Binding Diadenosine Tetraphosphate Hydrolase: Replacements in a Small Helical Binder

The target is diadenosine tetraphosphate (Ap4A) hydrolase from Actinomycetes, an enzyme that cleaves the dinucleotide Ap4A. The sequence used here may be one domain of it.

Target sequence: MTVTEREKRGVMRQSVEANRDQGRPRAQADCLFCNLDDSSLNDIMTYSENFVVRRDNFPSSRGHVEVVPRRHVESFFDLTAAEVAEAFELMQEARKKIDDAFGPAAYTIGVNDGTAAGRTIDHLHIHLIPRYEGDVEDPRGGIRQILPGVHHPDDWAPRS

The binder is a 63-residue helical miniprotein.

Starting design: MTDWERRLDALLREEGFSELQRAFFRKEAAYILENYGVEQFRRMVRLSENKRLRRAFERFLAS

Predicted structure:
Amino acid sequence: MTVTEREKRGVMRQSVEANRDQGRPRAQADCLFCNLDDSSLNDIMTYSENFVVRRDNFPSSRGHVEVVPRRHVESFFDLTAAEVAEAFELMQEARKKIDDAFGPAAYTIGVNDGTAAGRTIDHLHIHLIPRYEGDVEDPRGGIRQILPGVHHPDDWAPRS
Amino acid sequence: MTDWERRLDALLREEGFSELQRAFFRKEAAYILENYGVEQFRRMVRLSENKRLRRAFERFLAS
């Protein structure tokens, strides 16, 4: 590894640490996900260095959780590549725990990234929503069903 | 606060939630009730794994 490559790695680590430090002075008392130390507000299933997995207090399905960064960032696109990899590994751990507890048939995974996408809490949270056989009449299209007129079964994927 | 918000706050207080905690739970409940209605709120409450919160909301819905 050259000196230039070491400098590039150091700059990336420094940027990540700076964002974490800057996030703490900006921690907001009215932000639910900035109150991660409050176990009544945030029931933590598991965690990593930079993320927690919290059980939703008003779940859409049994076992619904969110993966939440400890630092206050708003957009999925504000995560570093290292943070994305960490979040994915943590999500795999959460999935195993949910599988063992509830045995869902599938998962819907997503982020409402921006107010126009339906975000109501401006601290990034990645939904992991367990799905069960028959939980909706016709699940085809999945996430596309949030927009009208674009999920016609015969136009997209004929039902078998 | 409205009359139903005061009633919910009292029930949350009886379960021992702090002022900050009650404010977060009332805000979330108000959003769900206003945008999705009482039946969806009841369904979400039934699925909640937070036992103290679930008890408060079940008492709220029963009254």

Every structure and every outcome below is a computer prediction; no binding has been measured in a laboratory.

In its modelled pose, the starting design lays helices 2, 3 and 4, with the loops beside them, against one patch of the target. Target residue F58, in a loop, is met by binder residues E28, I32, F41, M44, L53 and F57. Nearby, binder L47 covers target P59, S61 and R62. Toward the other side, binder F24 and F25 lie on the target's L41, with F24 also reaching D30, C31 and L32, while binder Q21 hydrogen-bonds to D38. Polar contacts fill in the edges: binder S48 to the backbone of N57, N50 to N57 and the backbone of S40, R52 to S40, and E49 in a salt bridge with R55. One awkward detail is that binder E28 sits near D56, which carries the same negative charge.

Each trial alters the parent, meaning the best design so far. Replacements are carried forward only when predicted binding improves; otherwise the parent stays as it was.

1. Is it true that L20K would leave binding to the target unaffected? No, predicted binding drops by a large margin, and the parent is kept. L20 is on helix 2 of the binder, where it makes only slight contact with target A29 and N35. With K20 the model no longer settles on a dependable placement, so there are no new contacts to compare. A likely reason is that lysine puts a positive charge where a greasy side chain had been.

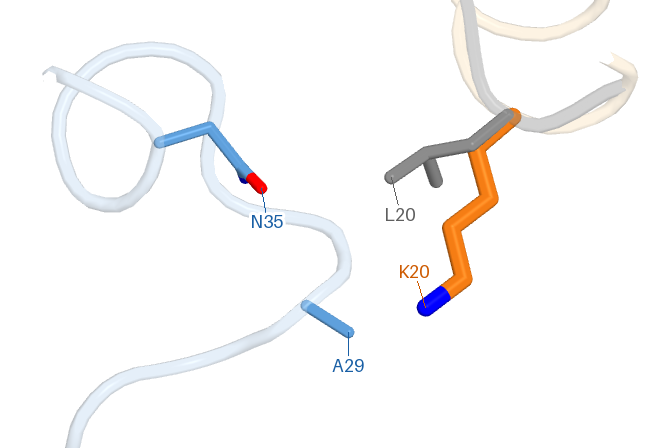
Close-up of L20K, the variant laid onto the parent's pose, with the old side chain gray, the new one orange and target residues A29 and N35 blue. Only one of the repeated predictions is pictured each time, with dashes for its possible hydrogen bonds; the discussion ignores those that don't recur across predictions.

2. Any binding penalty from F24I? None; the prediction is a plain bonus, and I24 joins the parent. On helix 2, F24 lies against target D30, C31, L32 and L41. The smaller I24 gives up C31 but holds the other three. Elsewhere, binder L20 now meets D30 and V45 meets F58. Perhaps the compact, still greasy isoleucine fits this patch with less crowding, letting its neighbors come closer.

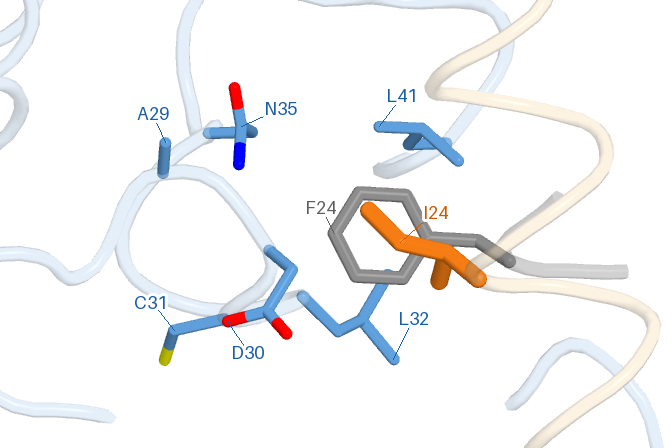
Close-up of F24I, with target residues A29, D30, C31, L32, N35 and L41.

3. Tighter or looser binding after E28T? Much looser, by prediction, so E28 stays in the parent. This helix 2 residue rests against target F58. With T28, the model again fails to find a pose it can trust. Threonine is shorter and uncharged, so it may cover F58 less well, but that alone hardly accounts for so large a loss.

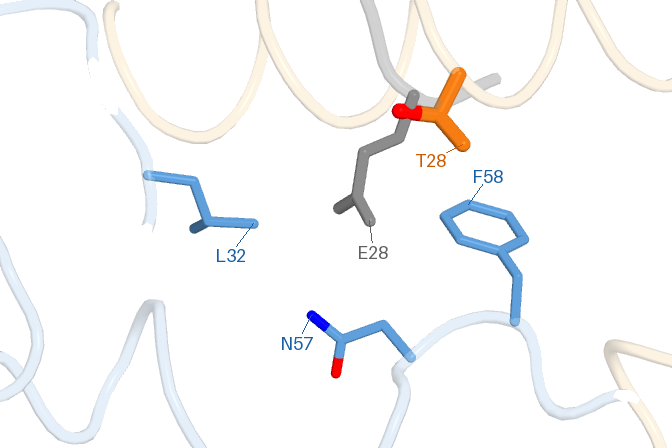
Close-up of E28T, with target residues L32, N57 and F58.

4. Is it true that E49D would leave binding to the target unaffected? Yes, predicted binding is essentially unchanged, and with no gain the parent keeps E49. This loop residue forms a salt bridge with target R55. D49 has the same charge on a shorter side chain, and it only grazes R55 and D43; binder Q21 also loses its packing against D38. The inference is that this salt bridge, at the rim of the interface, adds little on balance.

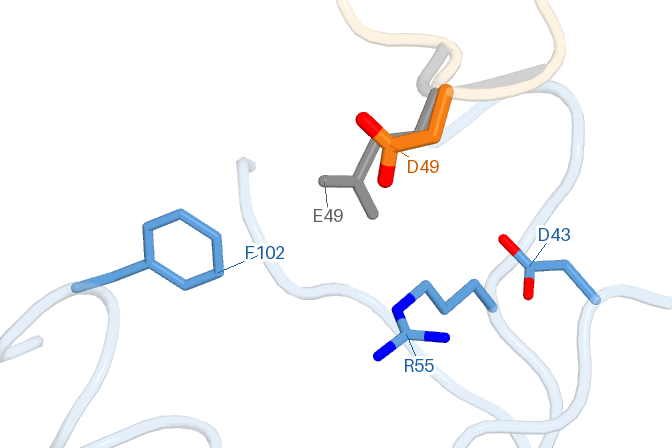
Close-up of E49D, with target residues D43, R55 and F102.

5. Any binding penalty from M44Q+E49T? None; a plain bonus is predicted, and both replacements enter the parent. On helix 3, M44 packs against target F58. Q44 still does, adds contact with P59, and hydrogen-bonds to the backbone of F58. In the loop, T49 gives up the salt bridge with R55 and has only slight contact with R55 and D43. The new hydrogen bond is an attractive explanation, but the two changes arrive together, so neither can be credited alone.

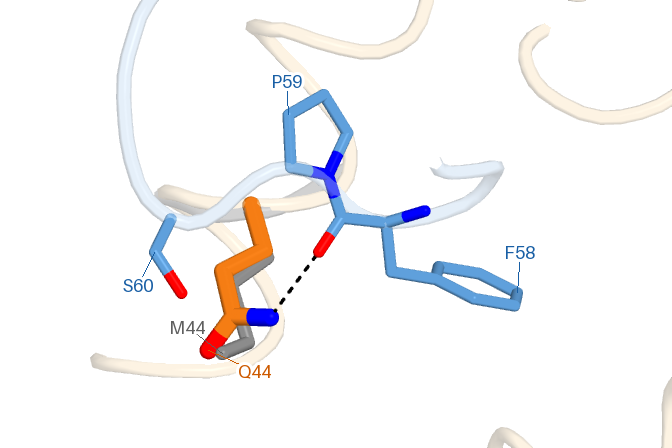
Close-up of M44Q, with target residues F58, P59 and S60.

6. Tighter or looser binding after Y31H? Neither, really: the prediction is about level, and Y31 remains in the parent. Y31, on helix 2, packs against target T120, and H31 does the same. Binder E28 picks up a contact with L32, with no visible benefit. Both side chains are flat, aromatic rings with some polarity, which probably explains why they are interchangeable here.

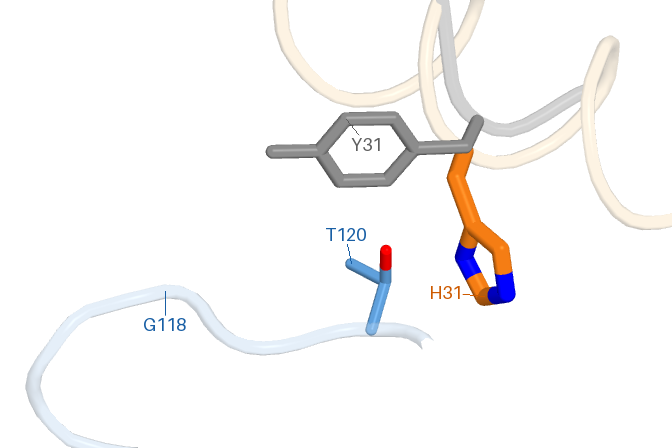
Close-up of Y31H, with target residues G118 and T120.

7. Is it true that F17A+E28L would leave binding to the target unaffected? No, predicted binding falls a long way, and the parent is unchanged. F17, in a loop, packs against target S40; A17 is too small to keep any steady contact. On helix 2, E28 of the current parent hydrogen-bonds to N57 and packs on F58. L28 keeps F58 and adds I121, but cannot make the hydrogen bond. Binder Q21 also loses its packing on D38, and N50 its hydrogen bond to N57, while T49 gains one to D43. Lost bulk and lost polarity could both contribute, and the trial doesn't separate them.

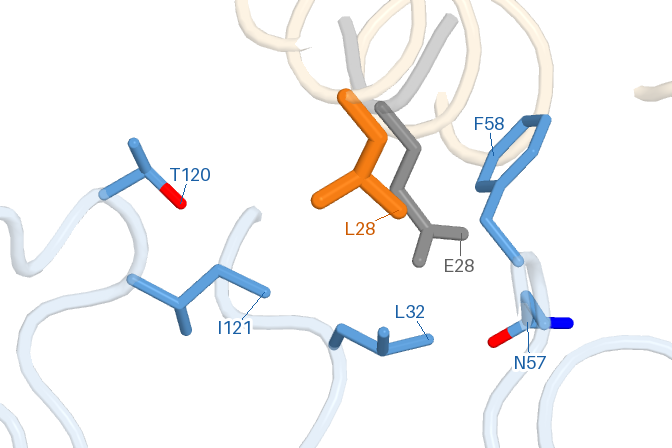
Close-up of E28L, with target residues L32, N57, F58, T120 and I121.

8. Any binding penalty from L11F+E28Q? Yes, a plain one is predicted, and the parent stands. L11, on helix 1, has no steady contact with the target, and neither does F11. Q28 is close to glutamate in size and still packs on F58, yet the hydrogen bond to N57 is gone. Losing glutamate's negative charge may matter, though an effect of F11 within the binder itself can't be ruled out.

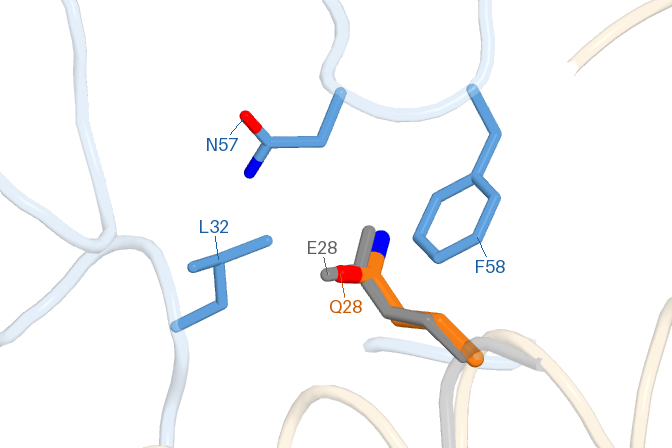
Close-up of E28Q, with target residues L32, N57 and F58.

9. Tighter or looser binding after S48I? Looser, the model predicts, so S48 stays. In its loop, S48 hydrogen-bonds to the backbone of target N57. I48 has no polar group to do that and packs on F58 instead. Around it, binder Q44 and V45 lose their packing on F58 and N50 loses its hydrogen bond to N57, while F25 gains contact with N57. It seems that a bulky, greasy side chain takes up space at F58 that its neighbors had been using.

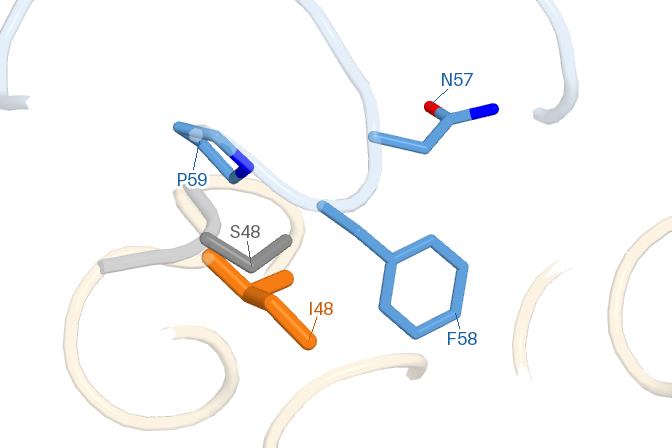
Close-up of S48I, with target residues N57, F58 and P59.

10. Is it true that F41L+L47I would leave binding to the target unaffected? No, predicted binding drops, and both original residues are retained. Both positions are on helix 3. L41 packs on target F58 as F41 does, and I47 touches the same P59, S61 and R62 as L47. Binder Q21 even gains contact with S40, and F25 with N57. The contact lists therefore don't explain the loss. A poorer fit from the altered side-chain shapes is possible, at either position or both.

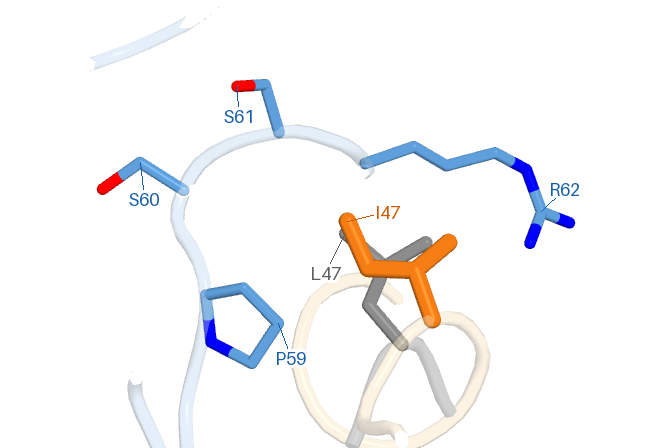
Close-up of L47I, with target residues P59, S60, S61 and R62.

11. Any binding penalty from L47A? Yes, predicted binding is plainly weaker, and L47 is kept. Here the position is tested alone. L47 covers target P59, S61 and R62, whereas A47 reaches only P59. The simplest inference is that alanine is too small to fill the space leucine occupies.

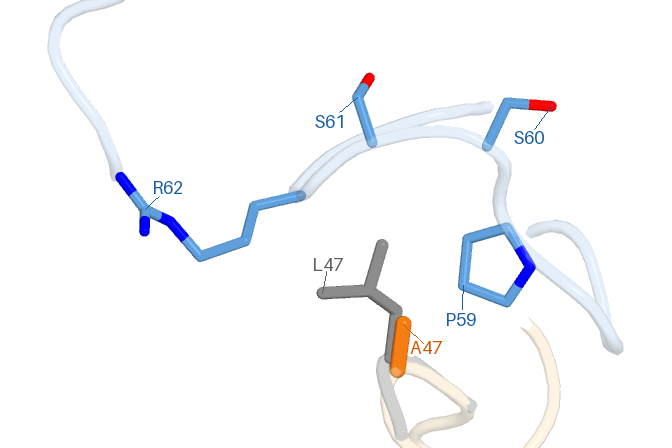
Close-up of L47A, with target residues P59, S60, S61 and R62.

12. Tighter or looser binding after R46A+F57M? Tighter, by a plain margin in the prediction, and both replacements join the parent. R46, on helix 3, has no steady contact with the target, and A46 has none either. On helix 4, F57 packs against target F58, and M57 does too. Methionine's flexible, greasy chain may suit F58 at least as well as a second ring, but the contacts are alike before and after, and the pair can't be split to assign credit.

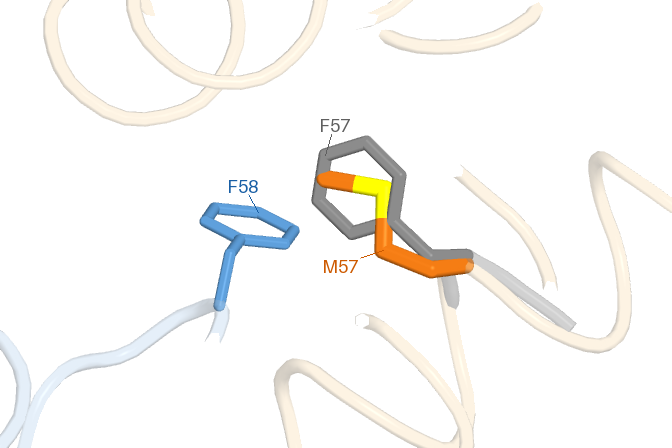
Close-up of F57M, with target residue F58.

13. Is it true that F25Y would leave binding to the target unaffected? No, a large drop is predicted, and F25 stays. This helix 2 residue packs on target L41. Y25 keeps that contact and adds a hydrogen bond to the backbone of S40; binder Q21 and T49 also gain hydrogen bonds, to S40 and D43. Against this, F17 loses S40, I24 loses D30, and E28 loses its hydrogen bond to N57. Tyrosine's extra polar group may be poorly placed in this greasy spot, shifting the residues around it.

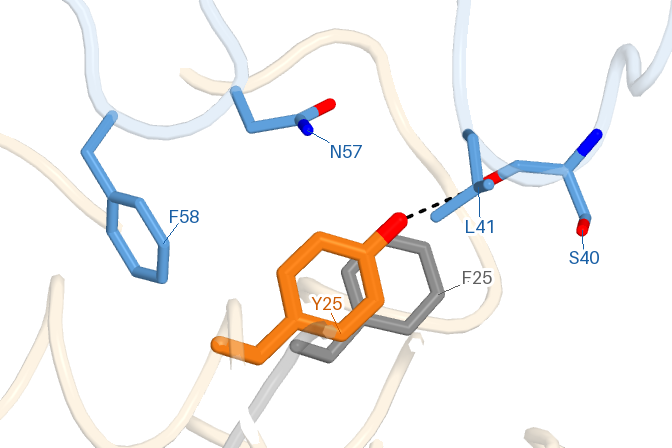
Close-up of F25Y, with target residues S40, L41, N57 and F58.

14. Any binding penalty from Q21W+Q44L? Yes, a heavy one is predicted, and the parent is untouched. On helix 2, Q21 hydrogen-bonds to target D38 and packs on D38 and L41. W21 loses D38 but spreads over D30, C31, L32, N35 and L41. On helix 3, L44 still packs on F58, and now S60, without the hydrogen bond to the F58 backbone. Binder I24 loses L32 and L41, and E28 its bond to N57, despite gains by F17 and T49. Bulky tryptophan may be displacing I24, though the share owed to each replacement is unknown.

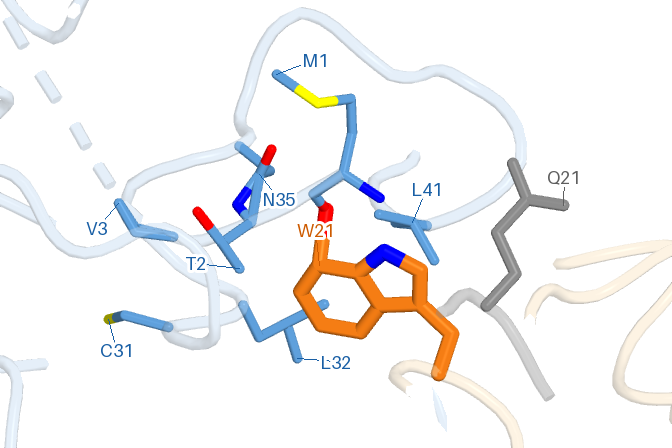
Close-up of Q21W, with target residues M1, T2, V3, C31, L32, N35 and L41.

15. Tighter or looser binding after F25N+E28R? Much looser, according to the prediction, and the parent holds. Both residues are on helix 2. N25 leaves target L41 and only brushes N57 and F58. R28 still packs on F58 but drops the hydrogen bond to N57, and its charge is reversed. Small, polar asparagine is a poor stand-in for a greasy ring, so the loss at L41 probably matters, but the two effects are not isolated.

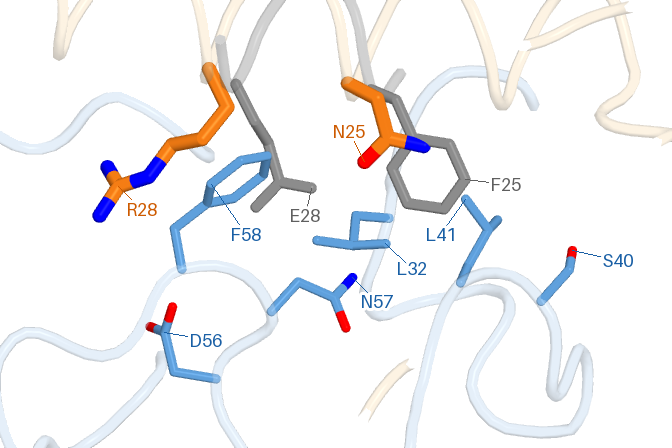
Close-up of F25N and E28R, with target residues L32, S40, L41, D56, N57 and F58.

16. Is it true that I24A would leave binding to the target unaffected? No, predicted binding falls sharply, and I24 remains. I24 packs on target D30, L32 and L41; A24 keeps only L32. Binder F17 also loses S40 and E28 its hydrogen bond to N57, while T49 gains one to D43. Alanine is greasy but small, so it probably leaves the patch underfilled.

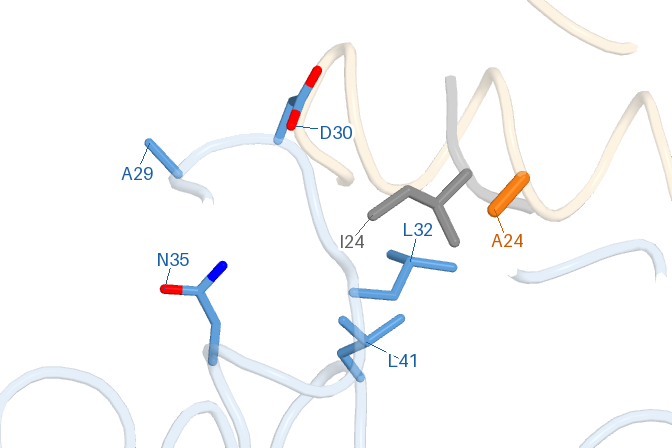
Close-up of I24A, with target residues A29, D30, L32, N35 and L41.

The overall best is therefore the parent left by trial 12. It carries F24I, M44Q, R46A, E49T and F57M, and its predicted binding is far better than the starting design's.

Final design: MTDWERRLDALLREEGFSELQRAIFRKEAAYILENYGVEQFRRQVALSTNKRLRRAMERFLAS

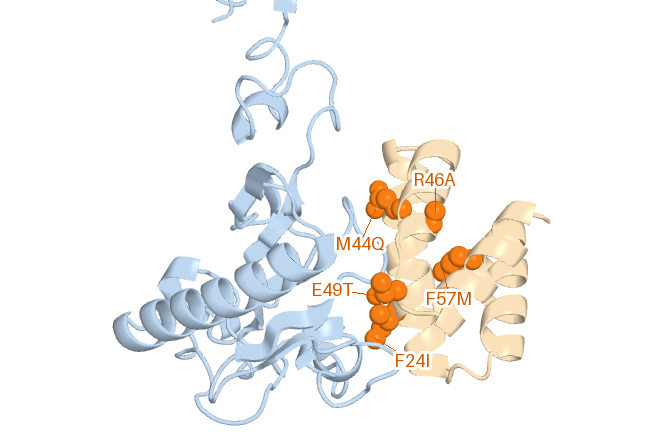
The whole final complex, with the target pale blue, the binder pale orange and the side chains that differ from the start shown as orange spheres.

What does this target want from a binder? The predictions favor a greasy core with well-placed polar groups around it. Against target D30, L32 and L41, position 24 wants a mid-sized greasy side chain: isoleucine is favored over both phenylalanine and alanine. Position 25 wants phenylalanine on L41; tyrosine alone is costly, and asparagine fails in company with another change. Position 47 wants leucine over P59 and S61, since alanine is too small, while isoleucine was tried only in a losing pair. Position 20 should stay greasy rather than take lysine's charge.

Around N57 and F58, polarity counts. Glutamate is favored at position 28: threonine alone is costly, and leucine, glutamine and arginine all appear in losing pairs. Serine at 48 is favored over isoleucine. Glutamine at 44 looks useful for its hydrogen bond to the F58 backbone, but it arrived with E49T, and its loss was tried only beside Q21W. Methionine at 57 is likewise favored only as part of a pair, with R46A.

Some positions are forgiving. Tyrosine and histidine are about equal at 31 against T120, and the salt bridge from 49 to R55 seems dispensable. The things to avoid are alanine where a greasy side chain fills space, added polarity at position 25, and bulky greasy groups in place of small polar ones at the rim. A new contact is no guarantee either: several losing variants gained some while disturbing their neighbors.